Designing a minibinder for a DJ-1/PfpI family protein

The target is a DJ-1/PfpI family protein from Sphingomonadales, and the sequence used may be just one domain of it. The site takes in a helical stretch of the target from L15 to L24, a strand from W95 to V99, and the segment from Y115 to H125.

Target sequence: MTQIAFLLFPGLTQLDLTGPAQFLSRMPGAKVDLVWKDRQPVMTDAGFAIVPTATFEEICSADVLCVPGGLGVSEVMEDDAAMAWVRAIGGQAAWVTSVCTGSLVLGAAGLLDGYRATTHWAWHH

The binder has 84 residues and meets the site with a first helix, two strands and a second helix.

Starting binder sequence: SSESKELLRAWLEFLELLLKYAKEEASSSDSDKPAYITFVIIFKDKGKSIEVRVTVNVNDKNWEEEVKKTLKEVLEKIDEFESN

Folding the sequences together gives this model.
Amino acid sequence: MTQIAFLLFPGLTQLDLTGPAQFLSRMPGAKVDLVWKDRQPVMTDAGFAIVPTATFEEICSADVLCVPGGLGVSEVMEDDAAMAWVRAIGGQAAWVTSVCTGSLVLGAAGLLDGYRATTHWAWHH
Amino acid sequence: SSESKELLRAWLEFLELLLKYAKEEASSSDSDKPAYITFVIIFKDKGKSIEVRVTVNVNDKNWEEEVKKTLKEVLEKIDEFESN
Repeated sequence: MTQIAFLLFPGLTQLDLTGPAQFLSRMPGAKVDLVWKDRQPVMTDAGFAIVPTATFEEICSADVLCVPGGLGVSEVMEDDAAMAWVRAIGGQAAWVTSVCTGSLVLGAAGLLDGYRATTHWAWHH
Repeated sequence: SSESKELLRAWLEFLELLLKYAKEEASSSDSDKPAYITFVIIFKDKGKSIEVRVTVNVNDKNWEEEVKKTLKEVLEKIDEFESN
């Protein structure tokens, strides 16, 4: 079982979430969760909402963290509950990923510290 | 592991779709402003890590080839990483 957790937040770019979720959910044994503070619909940048599959309190660990981008990342970066969850999941996940401005959330969470970042992949001992 | 390869393959399939969308957007855009697409993937195993960061200006005519080259190298390196 591969637990895949996406941060869902108001104002995200829907493709940054739904695109990867479509492909990742096809992995045998994958479970995709879209995680926010509660289960109320979350409005995307595309004029439609997405309903979370779980809350921050229900998802305490994951194998993969995925953070989409969008104009809403600035509010996420100032949201203590969201940032605490991102730090908690990202600190133990084997894979930490982002799309577009979602990398700003990872940076603010300290998840990019201590890793070599390039426009290419990097090997780290 | 086969799970790591399947995960990376799924991400690469999404990245290929995103690149196609970005190419179409750049072709139809009336803006001269740069359009950046960034992916950050960090794989961690047993105190080792691989970081893949891809930042692309979709208005650069060579961006598609550069990203495809990078993703191919990542796949090859993942095989080495898991074999060690």

All structures and outcomes here come from computation, not experiment. Each candidate is built on the baseline, the best design so far, and its changes are kept only if it becomes the new baseline.

1. What happens with L18V in the binder's first helix and I41F in its first strand? Prediction: The modelled interaction gets weaker. In the baseline, L18 touches target L15, and I41 lies against target W95 and T97. The candidate cannot be placed reliably on the target. Valine may be too short or phenylalanine too bulky, but the two effects cannot be separated.

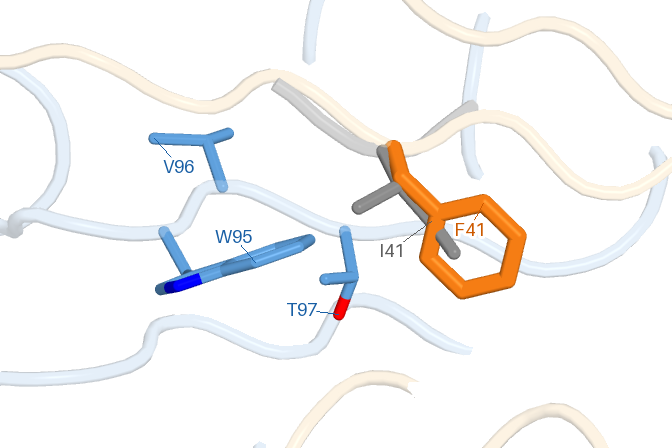
Binder change I41F beside target W95, V96 and T97, with the old side chain gray, the new one orange and target residues blue. Only one of the repeated predictions is pictured each time, with dashes for its possible hydrogen bonds; the text goes by what most predictions agree on, which may be fewer bonds.

2. What do F43V and K44L do at the end of the first strand? Prediction: Predicted binding is reduced. F43 rests on target W95, while K44 hydrogen-bonds to the backbone of target G90 and pairs backbone to backbone with target A94. The new contacts are uncertain. Valine offers less surface and leucine has no side-chain donor, so either could loosen this end.

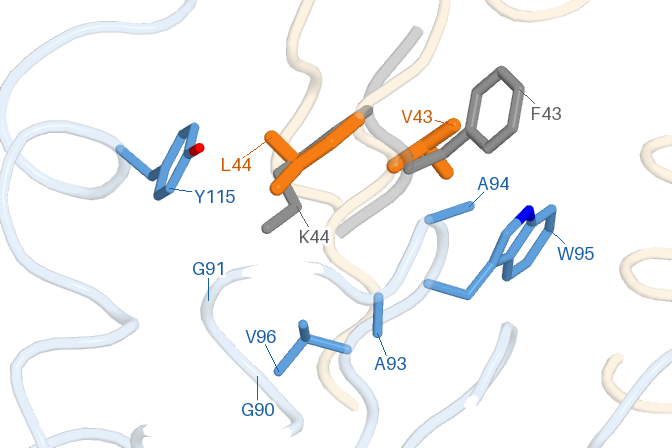
Binder changes K44L and F43V near target G90, A94 and W95.

3. How does the first helix take L8E and F14M? Prediction: The modelled interface deteriorates sharply. L8 covers part of target W95, and F14 sits among target L15, G19, P20, F23 and V99. No dependable arrangement emerges for the candidate. A charge and a flexible chain may both be poor substitutes on these largely nonpolar surfaces.

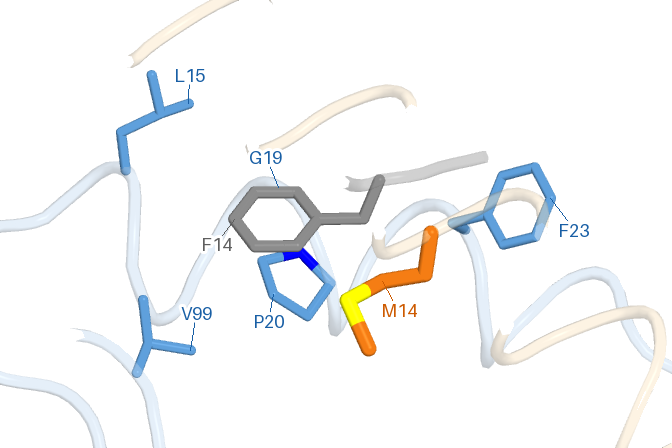
Binder change F14M among target L15, G19, P20, F23 and V99.

4. What follows from L7F in the first helix and E51I in the second strand? Prediction: The modelled interaction gets stronger, and this candidate becomes the baseline. F7 keeps leucine's contacts with target M27, V64 and W95 and adds target L24 and T97. I51 touches target Y115 as glutamate did, but without a charge and with a branched shape that suits strands. Either change could supply the gain.

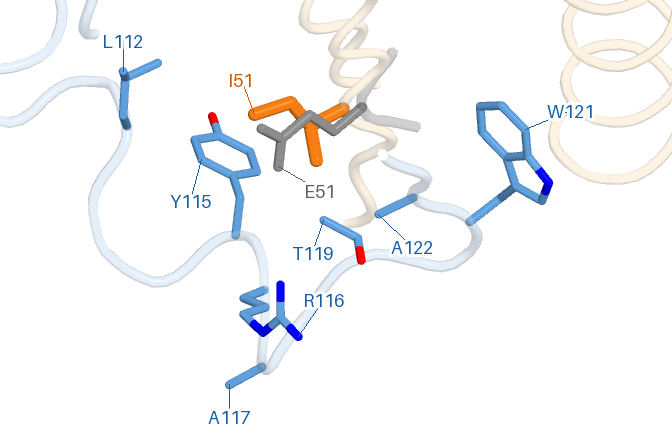
Binder change E51I near target L112, Y115 and A122.

5. What does F14Y do by itself in the first helix? Prediction: Predicted binding is weaker. The ring stays against target G19, P20 and F23, and tyrosine hydrogen-bonds to the backbone of target L15, but contact with target V99 is lost. Binder I51 also gains target A122. The new contacts apparently do not repay the cost of fitting a hydroxyl into this spot.

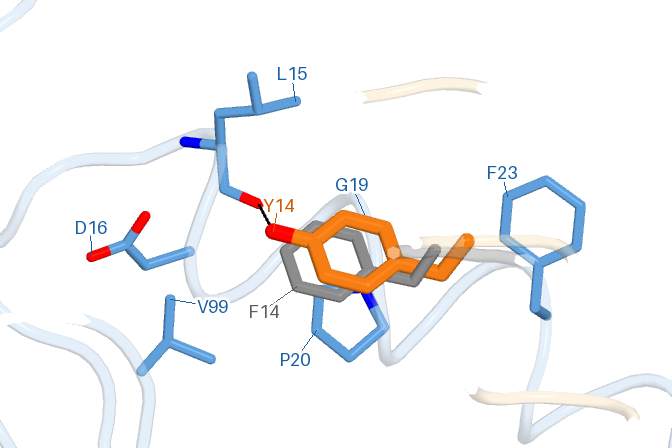
Binder change F14Y near target L15, G19, P20, F23 and V99.

6. How do F43V and I50T fare, one in each strand? Prediction: The pair is predicted to destabilize the complex. V43 still reaches target W95, and T50 meets target W123, where isoleucine had no consistent partner. The contacts alone do not explain the decline. Both candidates containing F43V lose ground, hinting that the larger ring is useful, though neither tests it alone.

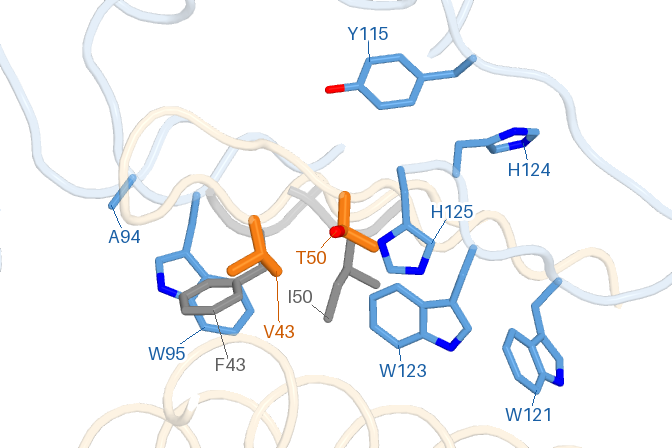
Binder changes I50T and F43V near target W95 and W123.

7. What comes of I37V in the first strand and T70V in the second helix? Prediction: Predicted binding is essentially unchanged, so the baseline stays. Shortening I37 removes a marginal contact with target C100, while V70 touches target H120, which threonine did not steadily reach. These modest shifts may be unimportant, or they may cancel.

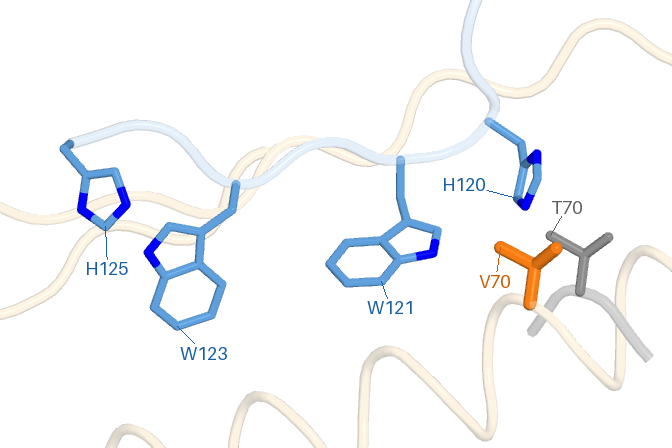
Binder change T70V near target H120 and W121.

8. What is the effect of W11Q in the first helix with E66Y in the second? Prediction: The modelled interaction stays about as strong. W11 spans target P20, L24, T97 and V99, whereas glutamine only grazes target L24 and T97. Position 66 has no lasting target contact before or after. Binder F39 now meets target V99 and may partly compensate, so a residue with broad contacts is not necessarily indispensable.

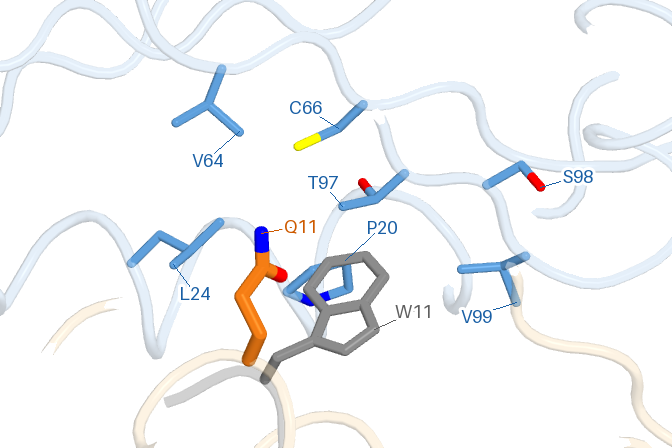
Binder change W11Q near target P20, L24, T97 and V99.

9. What about L18W in the first helix and R53V in the second strand? Prediction: The modelled interface holds roughly level. W18 keeps leucine's contact with target L15, reaches target C100 and hydrogen-bonds to target D16, while binder F39 gains target V99. V53 trades arginine's faint contacts with target L112 and W123 to H125 for a faint one with target W121. The added contacts bring no clear net benefit in this pairing.

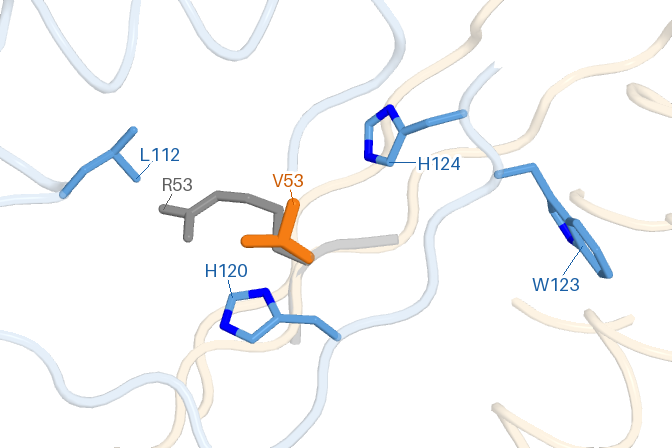
Binder change R53V near target L112, H120, W123 and H124.

10. How does F14M in the first helix do alongside S49H in the second strand? Prediction: Predicted binding is much weaker. The baseline sets F14 against target G19, P20, F23 and V99, and S49 against target Y115. The candidate's position is too uncertain to read contacts from. Histidine may crowd its site, but a repeat of the steep decline with methionine casts suspicion on losing the F14 ring.

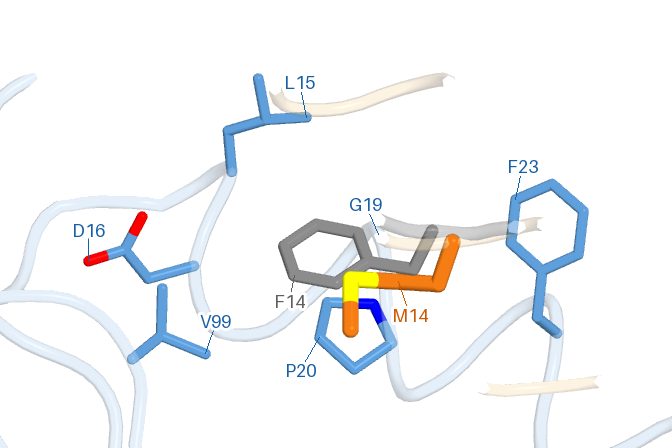
Binder change F14M near target G19, P20, F23 and V99.

11. Where do L17F in the first helix and R53K in the second strand lead? Prediction: Predicted binding barely moves. F17 keeps target F23 and adds target L15, while K53 only brushes target W121. Elsewhere, binder I42 gains target L112, binder I42 and S49 lose target Y115, and binder F14 loses target V99. Contact seems to be redistributed with little overall effect.

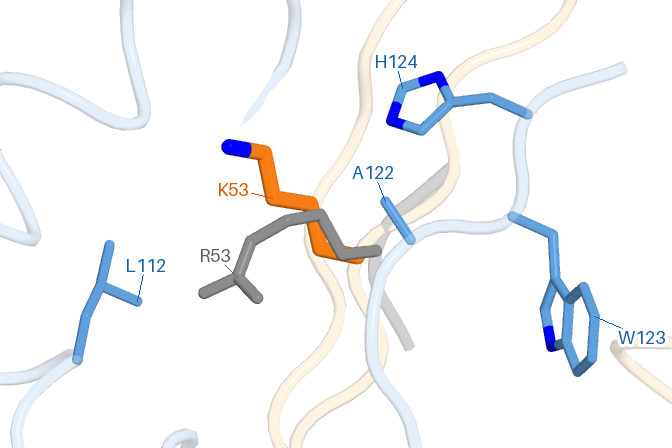
Binder change R53K near target L112, W123 and H124.

12. What do I41R and V54R bring to the two strands? Prediction: The modelled interface deteriorates. R41 keeps target W95 but loses target T97, and R54 finds target H125, where valine had no steady partner. Binder T38, V40 and I42 lose their backbone hydrogen bonds to target C100, S98 and V96, respectively. A long, charged side chain within this strand plausibly upsets the pairing, although V54R may contribute.

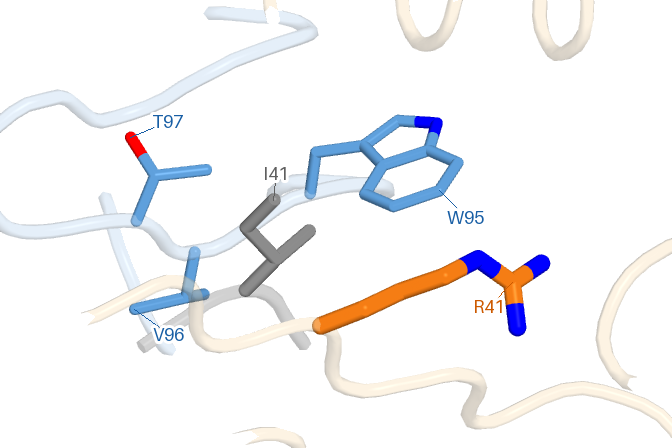
Binder change I41R beside target W95, V96 and T97.

13. What results from F14N in the first helix and F81H in the second? Prediction: The modelled interaction gets far weaker. F81 has no regular target contact in the baseline, whereas F14 lies against target G19, P20, F23 and V99. The candidate has no trustworthy placement. Small, polar asparagine is the likelier cause, consistent with the other replacements of F14, though F81H could affect the binder's own fold.

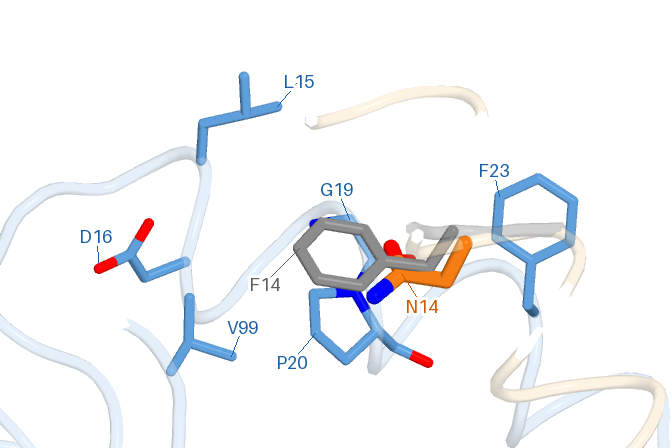
Binder change F14N near target G19, P20, F23 and V99.

14. How does the second strand respond to I50T and I51E? Prediction: Together they are predicted to destabilize the complex severely. I50 has no stable target partner, I51 leans on target Y115, and the candidate's contacts cannot be resolved. Removing adjacent nonpolar side chains may unsettle the strand. The starting design accommodates E51, so the combination may matter more than the charge alone.

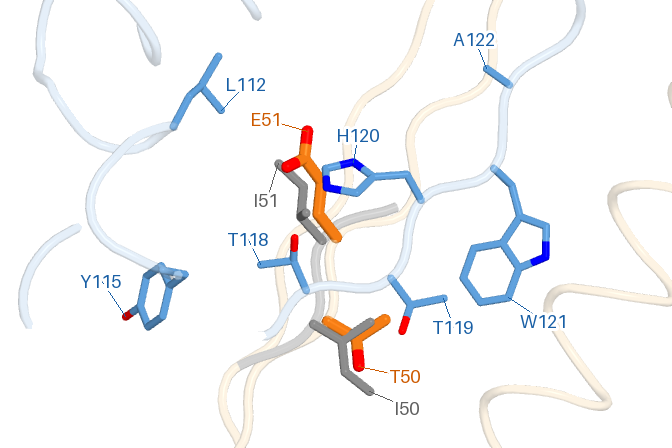
Binder changes I51E and I50T near target Y115, W121 and A122.

15. What happens with A10W in the first helix and V40H in the first strand? Prediction: Predicted binding is greatly reduced. A10 faces target F23 and L24, and the backbone of V40 pairs with target S98. The model settles on no clear complex. Tryptophan may overfill the helix contact, or polar histidine may disturb the strand pairing.

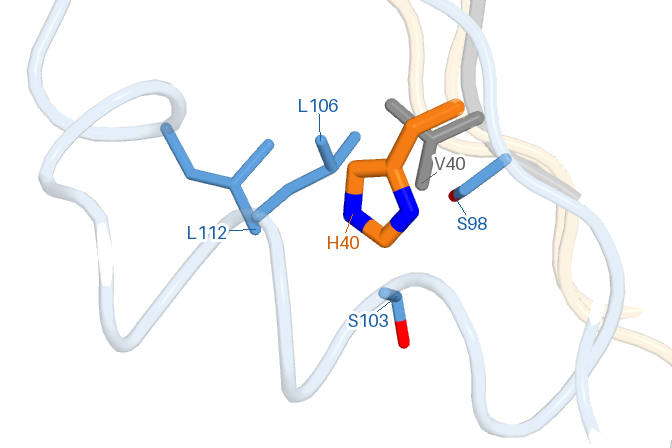
Binder change V40H near target S98, L106 and L112.

16. What follows from I51T in the second strand and F81K in the second helix? Prediction: The modelled interaction gets weaker. Of the original residues, only I51 steadily touches the target, at Y115, and the new arrangement is uncertain. Threonine keeps the branching but is smaller and more polar. That fits a preference for isoleucine here, although F81K may share the blame.

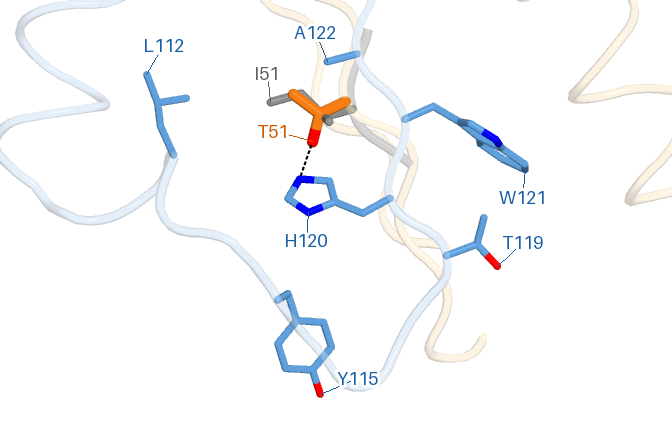
Binder change I51T near target L112, Y115 and A122.

17. How do F7I and A10L fare together in the first helix? Prediction: The modelled interface improves greatly, making this the new baseline. I7 keeps target M27 and W95 but gives up target L24, V64 and T97. L10 retains target F23 and L24 and adds target M27. Binder E3 gains a hydrogen bond to target T2, binder F43 meets target A94, and binder K48 meets target H125. Shifting bulk one turn along the helix may seat the whole binder better, but neither change is tested alone.

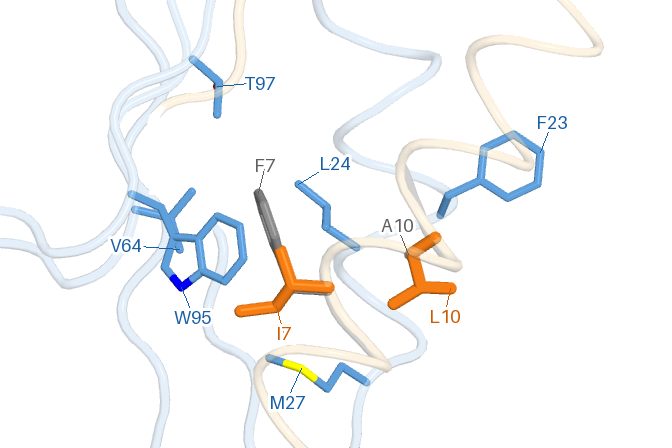
Binder changes F7I and A10L near target F23, L24, M27 and W95.

18. What does S4A do by itself near the start of the first helix? Prediction: Predicted binding is far weaker. Alanine touches target W95 just as serine does, yet binder F43 loses target A94, binder K48 loses target H125, and binder S49 loses a hydrogen bond to target Y115. The local contact does not explain this. Serine's hydroxyl may help organize the start of the helix.

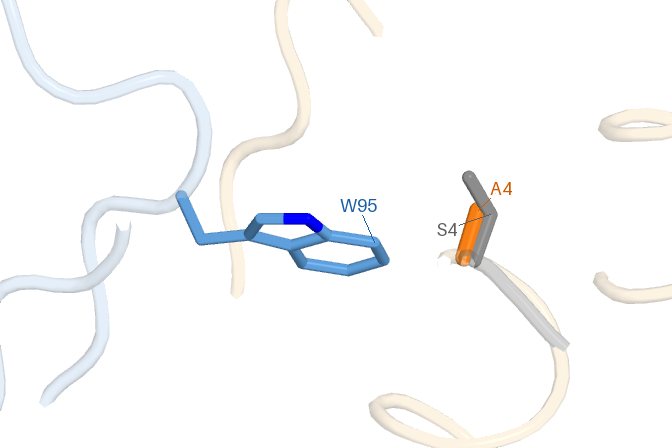
Binder change S4A beside target W95.

19. What does L18Y do by itself in the first helix? Prediction: Predicted binding is improved, and the candidate becomes the baseline. Y18 keeps target L15, adds target D16, V99 and C100, and hydrogen-bonds to that aspartate. Binder F39 gains target V99, and binder V40 gains target L106. A ring with a polar tip seems to suit this mixed surface. Tryptophan also bonded to target D16 without a net gain, but on another baseline and with a second change.

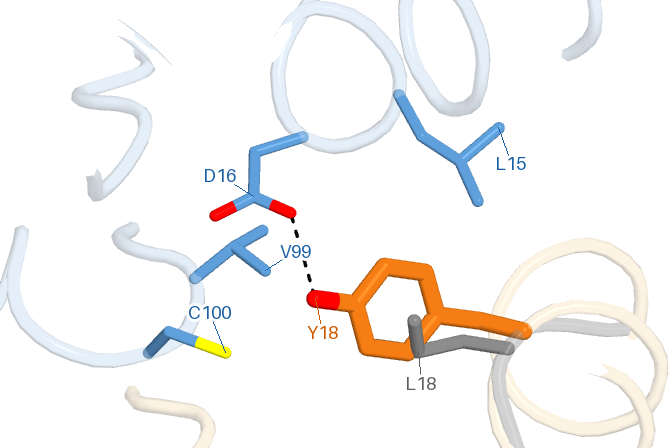
Binder change L18Y near target L15, D16, V99 and C100.

The best design overall is candidate 19, which differs from the start by L7I, A10L, L18Y and E51I. Its interface is modelled with confidence, and its predicted binding is far stronger than that of the starting design.

Final binder sequence: SSESKEILRLWLEFLELYLKYAKEEASSSDSDKPAYITFVIIFKDKGKSIIVRVTVNVNDKNWEEEVKKTLKEVLEKIDEFESN

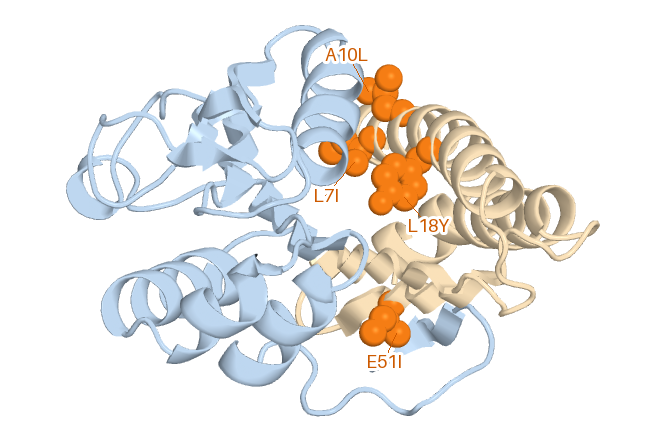
The final complex, with the target pale blue, the binder pale orange and side chains that differ from the start as orange spheres.

What does this target want from a binder? The predictions favor a largely nonpolar helix face over target P20, F23, L24, M27 and W95. On the binder, that means isoleucine at 7 paired with leucine at 10, phenylalanine at 14, and tyrosine at 18 to reach target D16. Serine is favored over alanine at 4.

They also favor a first strand that pairs its backbone with target A94, V96, S98 and C100. Keeping binder V40, I41, F43 and K44 and placing isoleucine at 51 against target Y115 look best, though this evidence comes from paired changes. In the final model, the second strand also pairs with target H120, A122 and H124, and the second helix covers target W121 and W123.

Binder positions 11, 17, 37, 53, 66 and 70 appear more tolerant in the combinations tried. The predictions argue against replacing F14, putting bulky or charged residues into the middle of the first strand, and making positions 50 and 51 polar together.